# Fitting an antibody to the aromatic face and loops of CspD

A tyrosine on a short helical turn is the landmark of this site on CspD, a bacterial cold shock-like protein. To one side lies a sheet bearing phenylalanines and histidines, and to the other a loop rich in polar groups. The binder is an antibody Fv that spans both.

Target sequence: MQTGKVKWFNNAKGFGFIIADEGPDEDLFAHYSAIQTDGYKSLKAGQLVKFETTPGPKGVHAVNIVPL

Starting Fv: VH: EVQLVESGGGLVQPGGSLRLSCAASGYTFSNYDMHWVRQAPGKGLEWVGMITPGSGGTRFNPNFKDRFTISADTSKNTAYLQMNSLRAEDTAVYYCATVINIGDLEVYWGQGTLVTVSS VL: DIQMTQSPSSLSASVGDRVTITCKSSQSLDVSEDEISPLAWYQQKPGKAPKLLIYWGDYLQSGVPSRFSGSGSGTDFTLTISSLQPEDFATYYCQQEYDRAFTFGQGTKVEIK

Predicted complex (target, then binder):
Amino acid sequence: MQTGKVKWFNNAKGFGFIIADEGPDEDLFAHYSAIQTDGYKSLKAGQLVKFETTPGPKGVHAVNIVPL
Amino acid sequence: EVQLVESGGGLVQPGGSLRLSCAASGYTFSNYDMHWVRQAPGKGLEWVGMITPGSGGTRFNPNFKDRFTISADTSKNTAYLQMNSLRAEDTAVYYCATVINIGDLEVYWGQGTLVTVSS
Amino acid sequence: DIQMTQSPSSLSASVGDRVTITCKSSQSLDVSEDEISPLAWYQQKPGKAPKLLIYWGDYLQSGVPSRFSGSGSGTDFTLTISSLQPEDFATYYCQQEYDRAFTFGQGTKVEIK
Repeated sequence: MQTGKVKWFNNAKGFGFIIADEGPDEDLFAHYSAIQTDGYKSLKAGQLVKFETTPGPKGVHAVNIVPL
Repeated sequence: EVQLVESGGGLVQPGGSLRLSCAASGYTFSNYDMHWVRQAPGKGLEWVGMITPGSGGTRFNPNFKDRFTISADTSKNTAYLQMNSLRAEDTAVYYCATVINIGDLEVYWGQGTLVTVSS
Repeated sequence: DIQMTQSPSSLSASVGDRVTITCKSSQSLDVSEDEISPLAWYQQKPGKAPKLLIYWGDYLQSGVPSRFSGSGSGTDFTLTISSLQPEDFATYYCQQEYDRAFTFGQGTKVEIK
């Protein structure tokens, strides 16, 4: 798993972007369904996270997202 | 393998109550929202509501908020739909569904359970 | 409350035809800068649960044939089947996903001509 910070997250649409602490300077797409919590699945700008990456048709996605 | 199995459907008179169950297996139940969706005979899909099982938080289609409640028991990996003050128009197949995203997005549905509201 | 209206309610088509189904939302489903819409398309055959075809407006679900595609933004969305196959005769539903709530269109039945 990698670490990074949430760039922004729109709760109503259920998605946003994460920037990894290390590696290419690209925005990683984060959908709420990839968040691993037992509560309401949401992120906040600046929030620290662990995650994995997977290729997607329109860019790299963050998956298995764990809020820190 | 992810599986969802609905149960508790049957025949009930108008004004009655019925509790449906959705037993889940093959994934971490508390990590994913559970939705209830119904389909009246020959009609389209209608969202009833959802629960976040870990917190117990719910959202509802406003048409059902007064009569239906959704709950979950994480120790049994089961979500429930409690239906009260049933009407003939509540006759439908009731499905549970969950959205799981661990690399590719998947939506899993149960087989549905039939509720018939008739005198 | 968001309402989803599908058009047409039913259509007849032959194998090989290009089929287009539209879905209109009562309010915009996207923020124009991000070009991702919380909109899905499902296929349903009699006696079966719905099957996801398209999600986030135009993402093709794994294992779904490439003849299916989604397009649109804002309030207007389209499902296209580029060359209709015998297994594609079914009912299709659009569904918005906003604030974790689902809202379905009324469905479009695609029948063999």

Every structure and effect on binding here is a computer model's presumably sensible estimate, and none has been measured. Binder residues carry H: or L: for the heavy or light chain, target residues have no prefix, and numbering runs sequentially along each chain. Each step mutates the incumbent, meaning the best design so far.

## Around His31, Tyr32 and the Pro57 loop

Step 1. With H:Leu105 to Pro and L:Tyr59 to Arg, the binder is predicted to hold the target much less firmly. In the starting design, H:Leu105 in CDR-H3 only grazes His31 and Ser33, while L:Tyr59 in CDR-L2 rests against Pro57 and His61. The variant cannot be placed reliably, so its contacts are unknown. Proline may distort CDR-H3, and arginine may be a poor substitute for a ring lying against other rings.

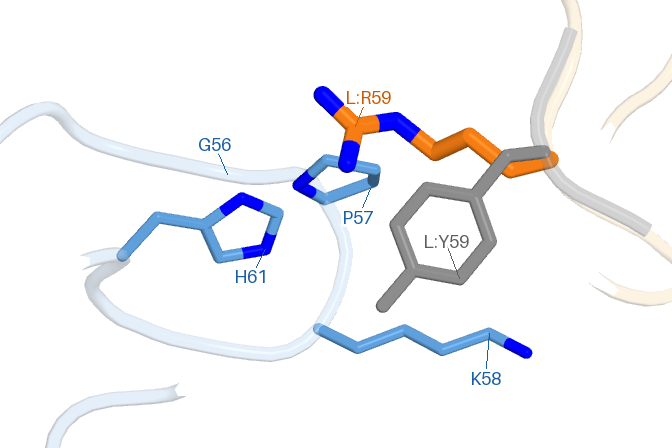
L:Tyr59 to Arg overlaid on the incumbent's pose near Gly56, Pro57, Lys58 and His61, with the old side chain gray, the new one orange and target residues blue. Here and below, any dashes link polar atoms that lie close in one sampled model; some don't hold up in repeat predictions, and the text doesn't count them.

Step 2. Carrying H:Leu105 to Glu and L:Asp58 to Ser, the modelled complex appears far less stable than the incumbent. L:Asp58 in CDR-L2 forms a salt bridge with Lys58, which neutral serine cannot reproduce, and glutamate puts a charge where a hydrophobic side chain sits. Either could be costly, but there is no trustworthy pose to inspect.

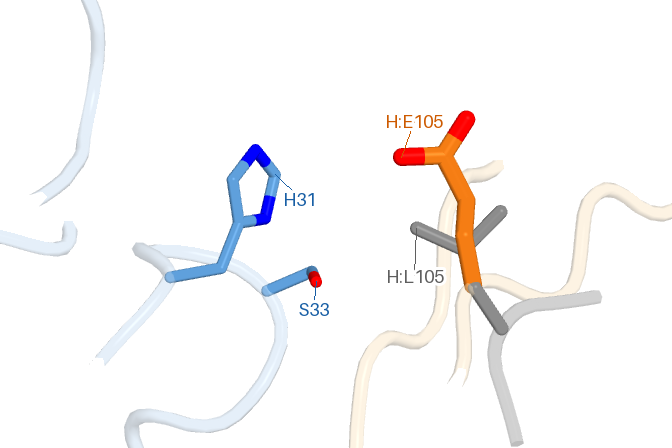
H:Leu105 to Glu overlaid on the incumbent's pose, beside His31 and Ser33.

Step 3. Judged against the incumbent, the variant with H:Gly103 to Asn and L:Glu97 to Gln has a much looser predicted hold. H:Gly103 in CDR-H3 brushes Thr54 and Val63, and L:Glu97 in CDR-L3 both packs against Tyr32 and hydrogen-bonds to it. The new binding geometry is uncertain. The loop may need glycine's flexibility, or Tyr32 may prefer a carboxylate partner to an amide.

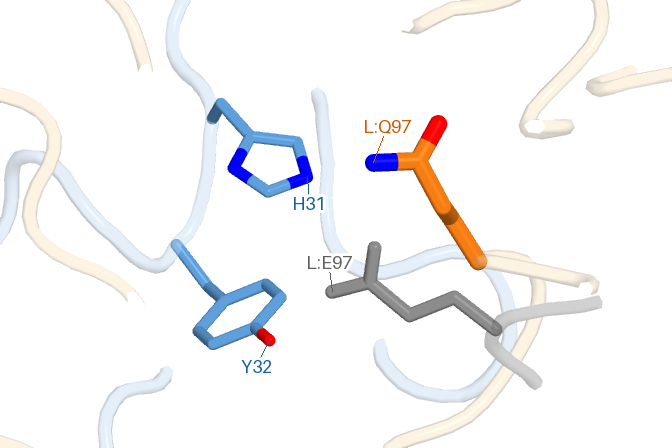
L:Glu97 to Gln overlaid on the incumbent's pose, beside His31 and Tyr32.

## The rim at Gln36

Step 4. With H:Asn31 to Leu, the computed hold on the target is essentially unchanged. This CDR-H1 position trades a hydrogen bond to Gln36 for packing against Gln36 and Thr37, while its backbone still bonds to Lys41. A few contacts appear elsewhere, but gains and losses seem to cancel, and the starting design remains the incumbent.

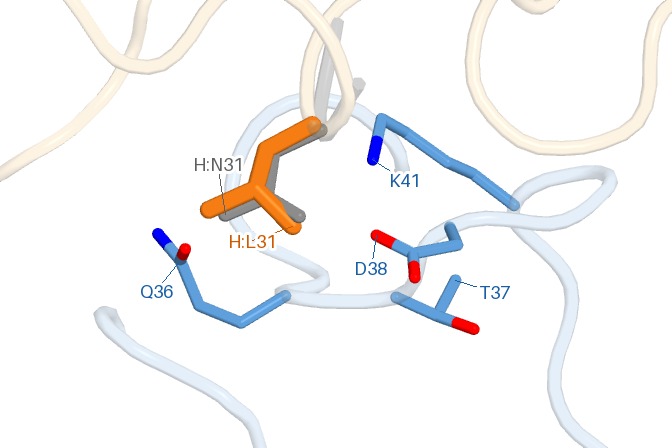
H:Asn31 to Leu, with Gln36, Thr37, Asp38 and Lys41.

## The aromatic face and its edge

Step 5. Upon mutating H:Ile102 to Phe and L:Trp56 to Ser, the complex is expected to form less readily. L:Trp56 in CDR-L2 covers Phe29, His31 and His61 and hydrogen-bonds to His31, whereas H:Ile102 in CDR-H3 merely skims Gln36, Val63 and Asn64. Losing the large indole is the natural suspect, although two mutations and no dependable pose leave that unproven.

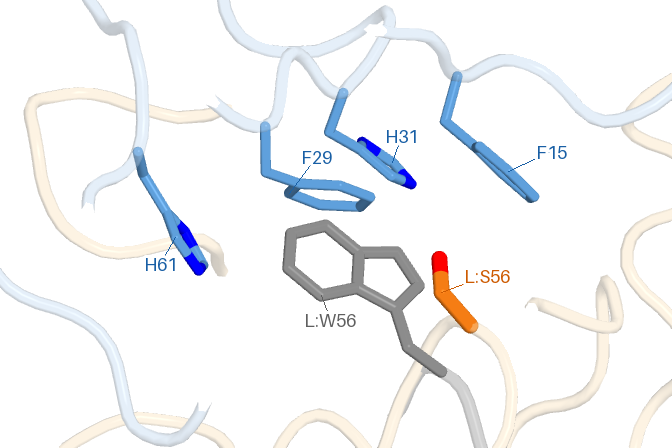
L:Trp56 to Ser, with Phe15, Phe29, His31 and His61.

Step 6. With L:Pro38 to Ile, the binder is predicted to hold the target much more firmly. Proline at this CDR-L1 position hardly reaches Lys13, but isoleucine packs against Phe15 and Phe29, and nearby L:Val31 gains contact with Phe17 and Phe29. Covering exposed phenylalanines with branched aliphatic side chains plausibly outweighs the losses, which include hydrogen bonds from H:Asn31 to Gln36 and from L:Trp56 to His31. This variant becomes the incumbent.

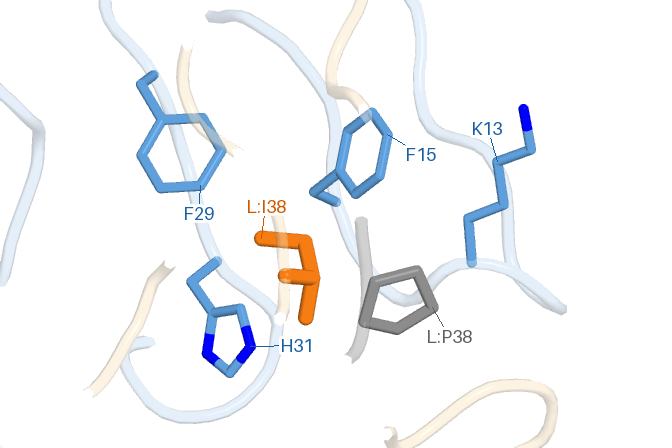
L:Pro38 to Ile, with Lys13, Phe15, Phe29 and His31.

Step 7. Carrying L:Trp56 to Tyr, the modelled complex appears far less stable than the incumbent. Tyrosine touches the same Phe29, His31 and His61, so its partners alone do not explain the drop. Elsewhere, L:Val31 leaves Phe17 and H:Arg59 leaves Tyr40, though L:Glu97 regains Tyr32. Perhaps the smaller ring fills the space less well and shifts how the Fv sits.

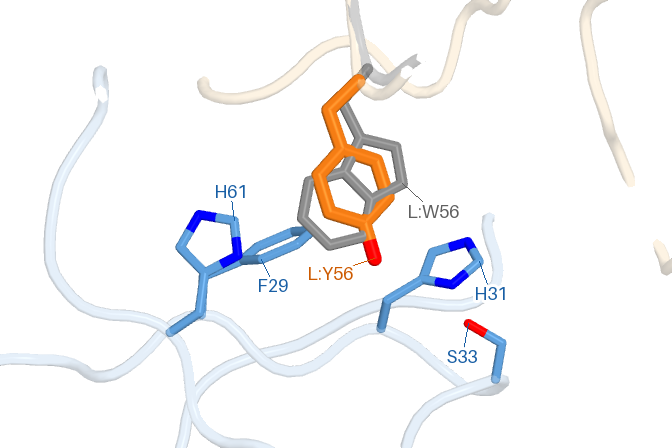
L:Trp56 to Tyr, with Phe29, His31, Ser33 and His61.

Step 8. Judged against the incumbent, the variant with H:Ile102 to Arg and L:Tyr59 to His has a looser predicted hold. Arginine stays as peripheral as the isoleucine it replaces, just reaching Val63 and Asn64. L:Tyr59 lies along Gly56, Pro57 and Lys58, but histidine keeps only Pro57. Reduced coverage of that loop is a reasonable explanation, though the added charge may also matter.

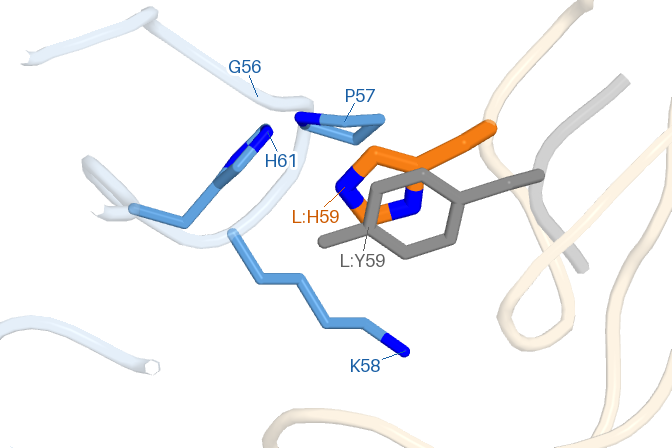
L:Tyr59 to His, with Gly56, Pro57, Lys58 and His61.

## Tyr32 and the loop from Gln36 to Lys41

Step 9. With H:Gly54 to Ser, the computed hold on the target loosens. Glycine in CDR-H2 lightly contacts Asp38, and serine adds a hydrogen bond to the Gly39 backbone. Among other shifts, however, H:Arg59 loses its packing and hydrogen bond with Tyr40. The turn may favor a shape easiest for glycine, in which case one new bond would not repay the strain.

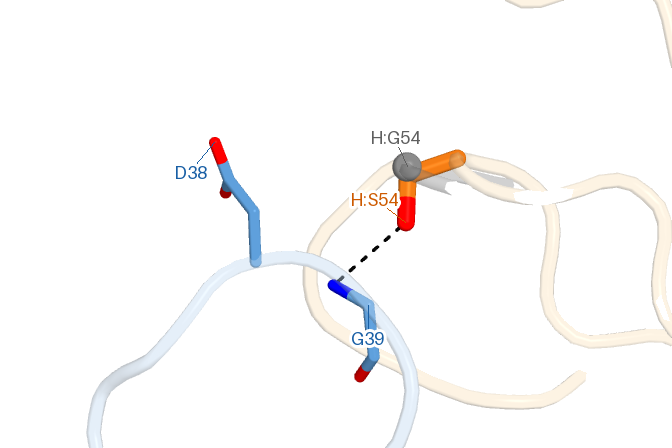
H:Gly54 to Ser, with Asp38 and Gly39.

Step 10. Upon mutating H:Asp33 to Tyr and H:Ser55 to Asp, the complex is expected to form more readily. H:Asp33 in CDR-H1 has no consistent target partner, whereas tyrosine reaches Tyr32 and Lys41 and hydrogen-bonds to the Lys41 backbone. In CDR-H2, a serine that only grazes Asp38 gives way to an aspartate that sits against Gly39 and bonds to the Tyr40 backbone. Both seem to exploit the loop's accessible main chain, so neither can take sole credit. Both are carried forward.

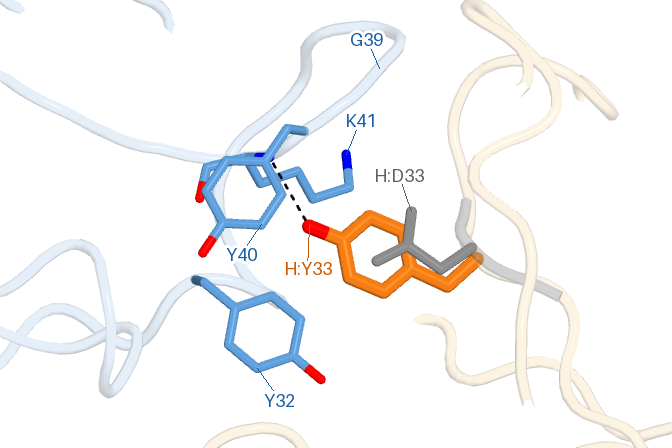
H:Asp33 to Tyr, with Tyr32, Gly39, Tyr40 and Lys41.

Step 11. With H:Tyr33 to Asp and L:Arg100 to Gln, the binder is predicted to hold the target much less firmly. The reversion leaves only faint contact with Tyr32 and Lys41. L:Arg100 in CDR-L3 bridges two target loops, bonding to the backbones of Asn11 and Lys41 and to Tyr40. The shorter glutamine bonds to the Asn11 and Ala12 backbones but loses Tyr40 and Lys41. Both mutations retreat from the same loop, which may explain the size of the loss.

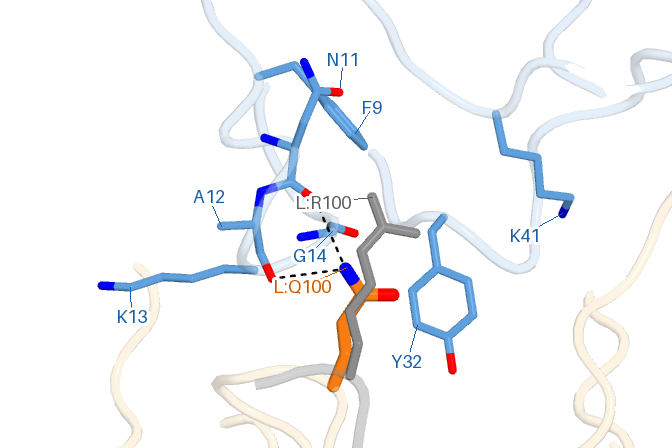
L:Arg100 to Gln, with Phe9, Asn11, Ala12, Lys13, Gly14, Tyr32 and Lys41.

Step 12. Carrying H:Asn31 to Arg and L:Glu97 to Asp, the modelled complex appears more stable than the incumbent. Arginine retains the backbone bond to Lys41 and packs against Gln36 and Thr37, as leucine does in step 4, but it also forms a salt bridge with Asp38. L:Asp97 preserves the packing and hydrogen bond with Tyr32. The salt bridge is an appealing explanation, although the shorter acid may contribute too. The pair joins the incumbent.

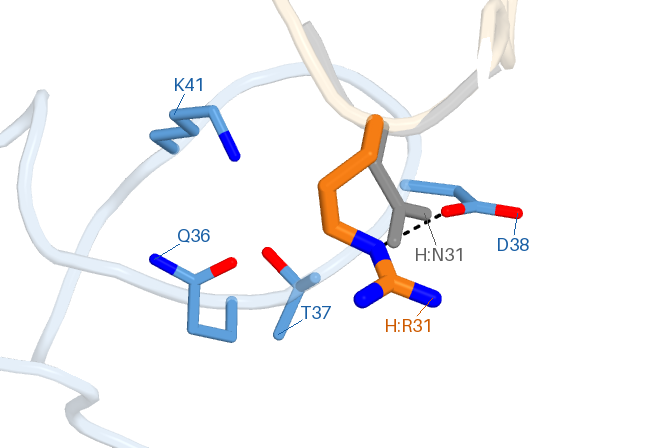
H:Asn31 to Arg, with Gln36, Thr37, Asp38 and Lys41.

Step 13. Judged against the incumbent, the variant with H:Asn101 to Glu and L:Arg100 to Phe has a looser predicted hold. Phenylalanine still packs against Tyr32 and Tyr40 but cannot supply arginine's hydrogen bonds. In CDR-H3, glutamate stays on Ser33 and Ala34, gaining a bond to His61 and losing one to Gln36. The salt bridge from H:Arg31 to Asp38 also disappears. Packing apparently fails to replace the lost polar links, whichever mutation is chiefly responsible.

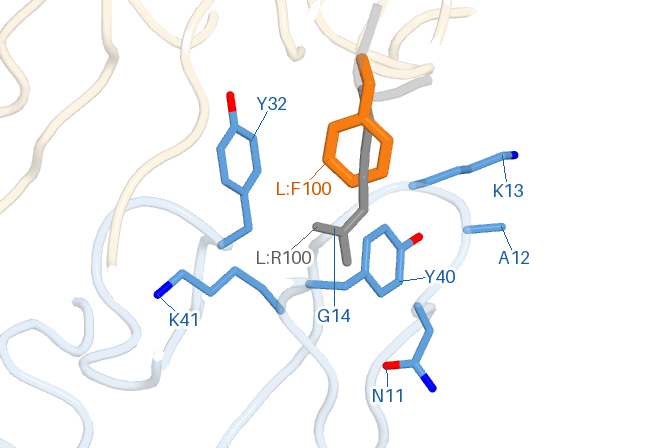
L:Arg100 to Phe, with Asn11, Ala12, Lys13, Gly14, Tyr32, Tyr40 and Lys41.

## Across the site, from Phe29 to Gly39

Step 14. With H:Asp55 to Gln and L:Trp56 to Leu, the computed hold on the target loosens sharply. Glutamine remains against Gly39 but drops the bond to the Tyr40 backbone. Leucine keeps Phe29 while losing both His31 and His61. This fits the need for a broad ring suggested by step 7, though both mutations remove contacts.

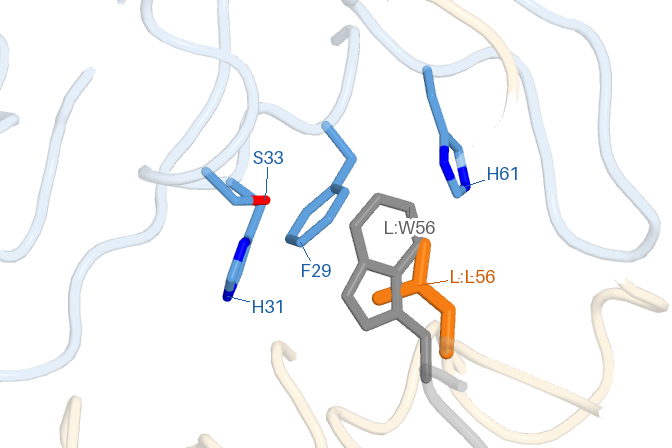
L:Trp56 to Leu, with Phe29, His31, Ser33 and His61.

Step 15. Upon mutating L:Val31 to Ala and L:Tyr59 to Glu, the complex is expected to form less readily. Alanine in CDR-L1 keeps Phe15 and Phe29 but loses Phe17, which L:Ser32 picks up. Glutamate touches only Pro57, where tyrosine also covers Gly56, Lys58 and His61. Thinner packing at either position could account for the result.

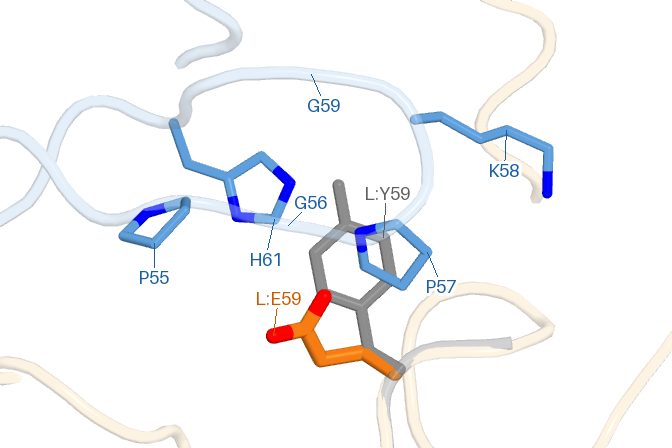
L:Tyr59 to Glu, with the stretch from Pro55 to Gly59 and His61.

Step 16. With H:Asp55 to Asn and H:Val99 to Tyr, the binder is predicted to hold the target less firmly. Asparagine loses the Tyr40 backbone bond and only brushes Gly39 and Tyr40, perhaps because an amide accepts hydrogen bonds less strongly than a carboxylate. H:Val99 in CDR-H3 grazes Ser33, while tyrosine finds no lasting target contact and might crowd its own loop. The incumbent stands.

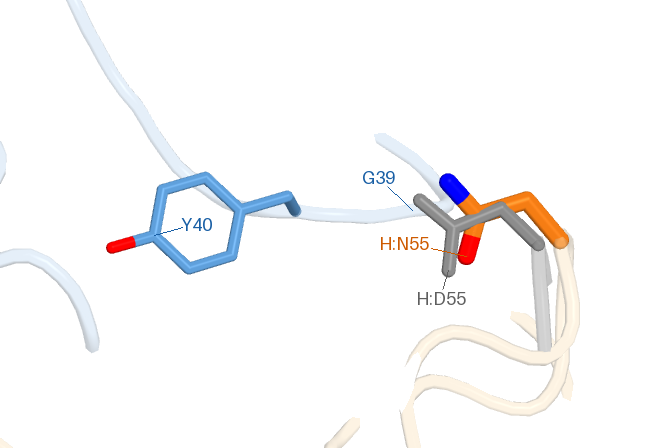
H:Asp55 to Asn, with Gly39 and Tyr40.

## The whole interface

The best design is the one from step 12, predicted to bind far better than the start. It carries L:Pro38 to Ile, H:Asp33 to Tyr, H:Ser55 to Asp, H:Asn31 to Arg and L:Glu97 to Asp.

Final Fv: VH: EVQLVESGGGLVQPGGSLRLSCAASGYTFSRYYMHWVRQAPGKGLEWVGMITPGDGGTRFNPNFKDRFTISADTSKNTAYLQMNSLRAEDTAVYYCATVINIGDLEVYWGQGTLVTVSS VL: DIQMTQSPSSLSASVGDRVTITCKSSQSLDVSEDEISILAWYQQKPGKAPKLLIYWGDYLQSGVPSRFSGSGSGTDFTLTISSLQPEDFATYYCQQDYDRAFTFGQGTKVEIK

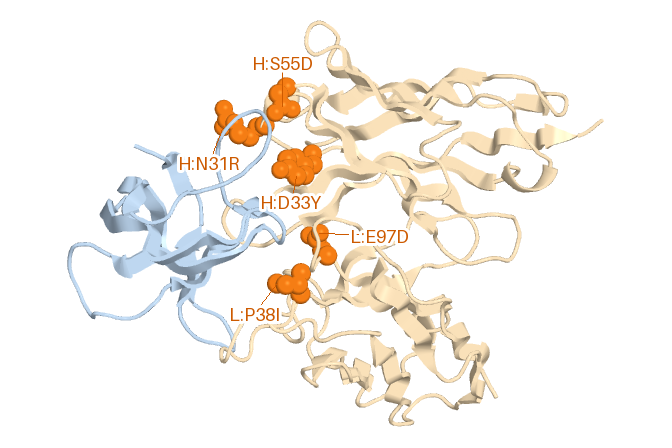
The final complex, with the target pale blue, the binder pale orange and side chains that differ from the start as orange spheres.

On the aromatic face, the predictions favor broad hydrophobic coverage: branched L:Ile38 and L:Val31 against the phenylalanines, and tryptophan at L:56 across Phe29, His31 and His61. L:Ile38 and L:Trp56 have the cleanest support, since single mutations isolate them. At the Pro57 loop, the favored designs keep the ring of L:Tyr59 and an acid at L:58 facing Lys58.

Around Tyr32 and the polar loop, the predictions favor side chains that both pack and make polar bonds. H:Tyr33, H:Asp55 and L:Arg100 reach the target's backbone, H:Arg31 pairs with Asp38, and an acid at L:97 engages Tyr32. These preferences come from paired mutations and are less certain individually.

The predictions argue against shrinking the CDR-L2 aromatics, neutralizing the charged contacts or replacing H:Gly54 with serine. They also advise caution in CDR-H3, where every mutation tried, always alongside another, accompanies weaker predicted binding.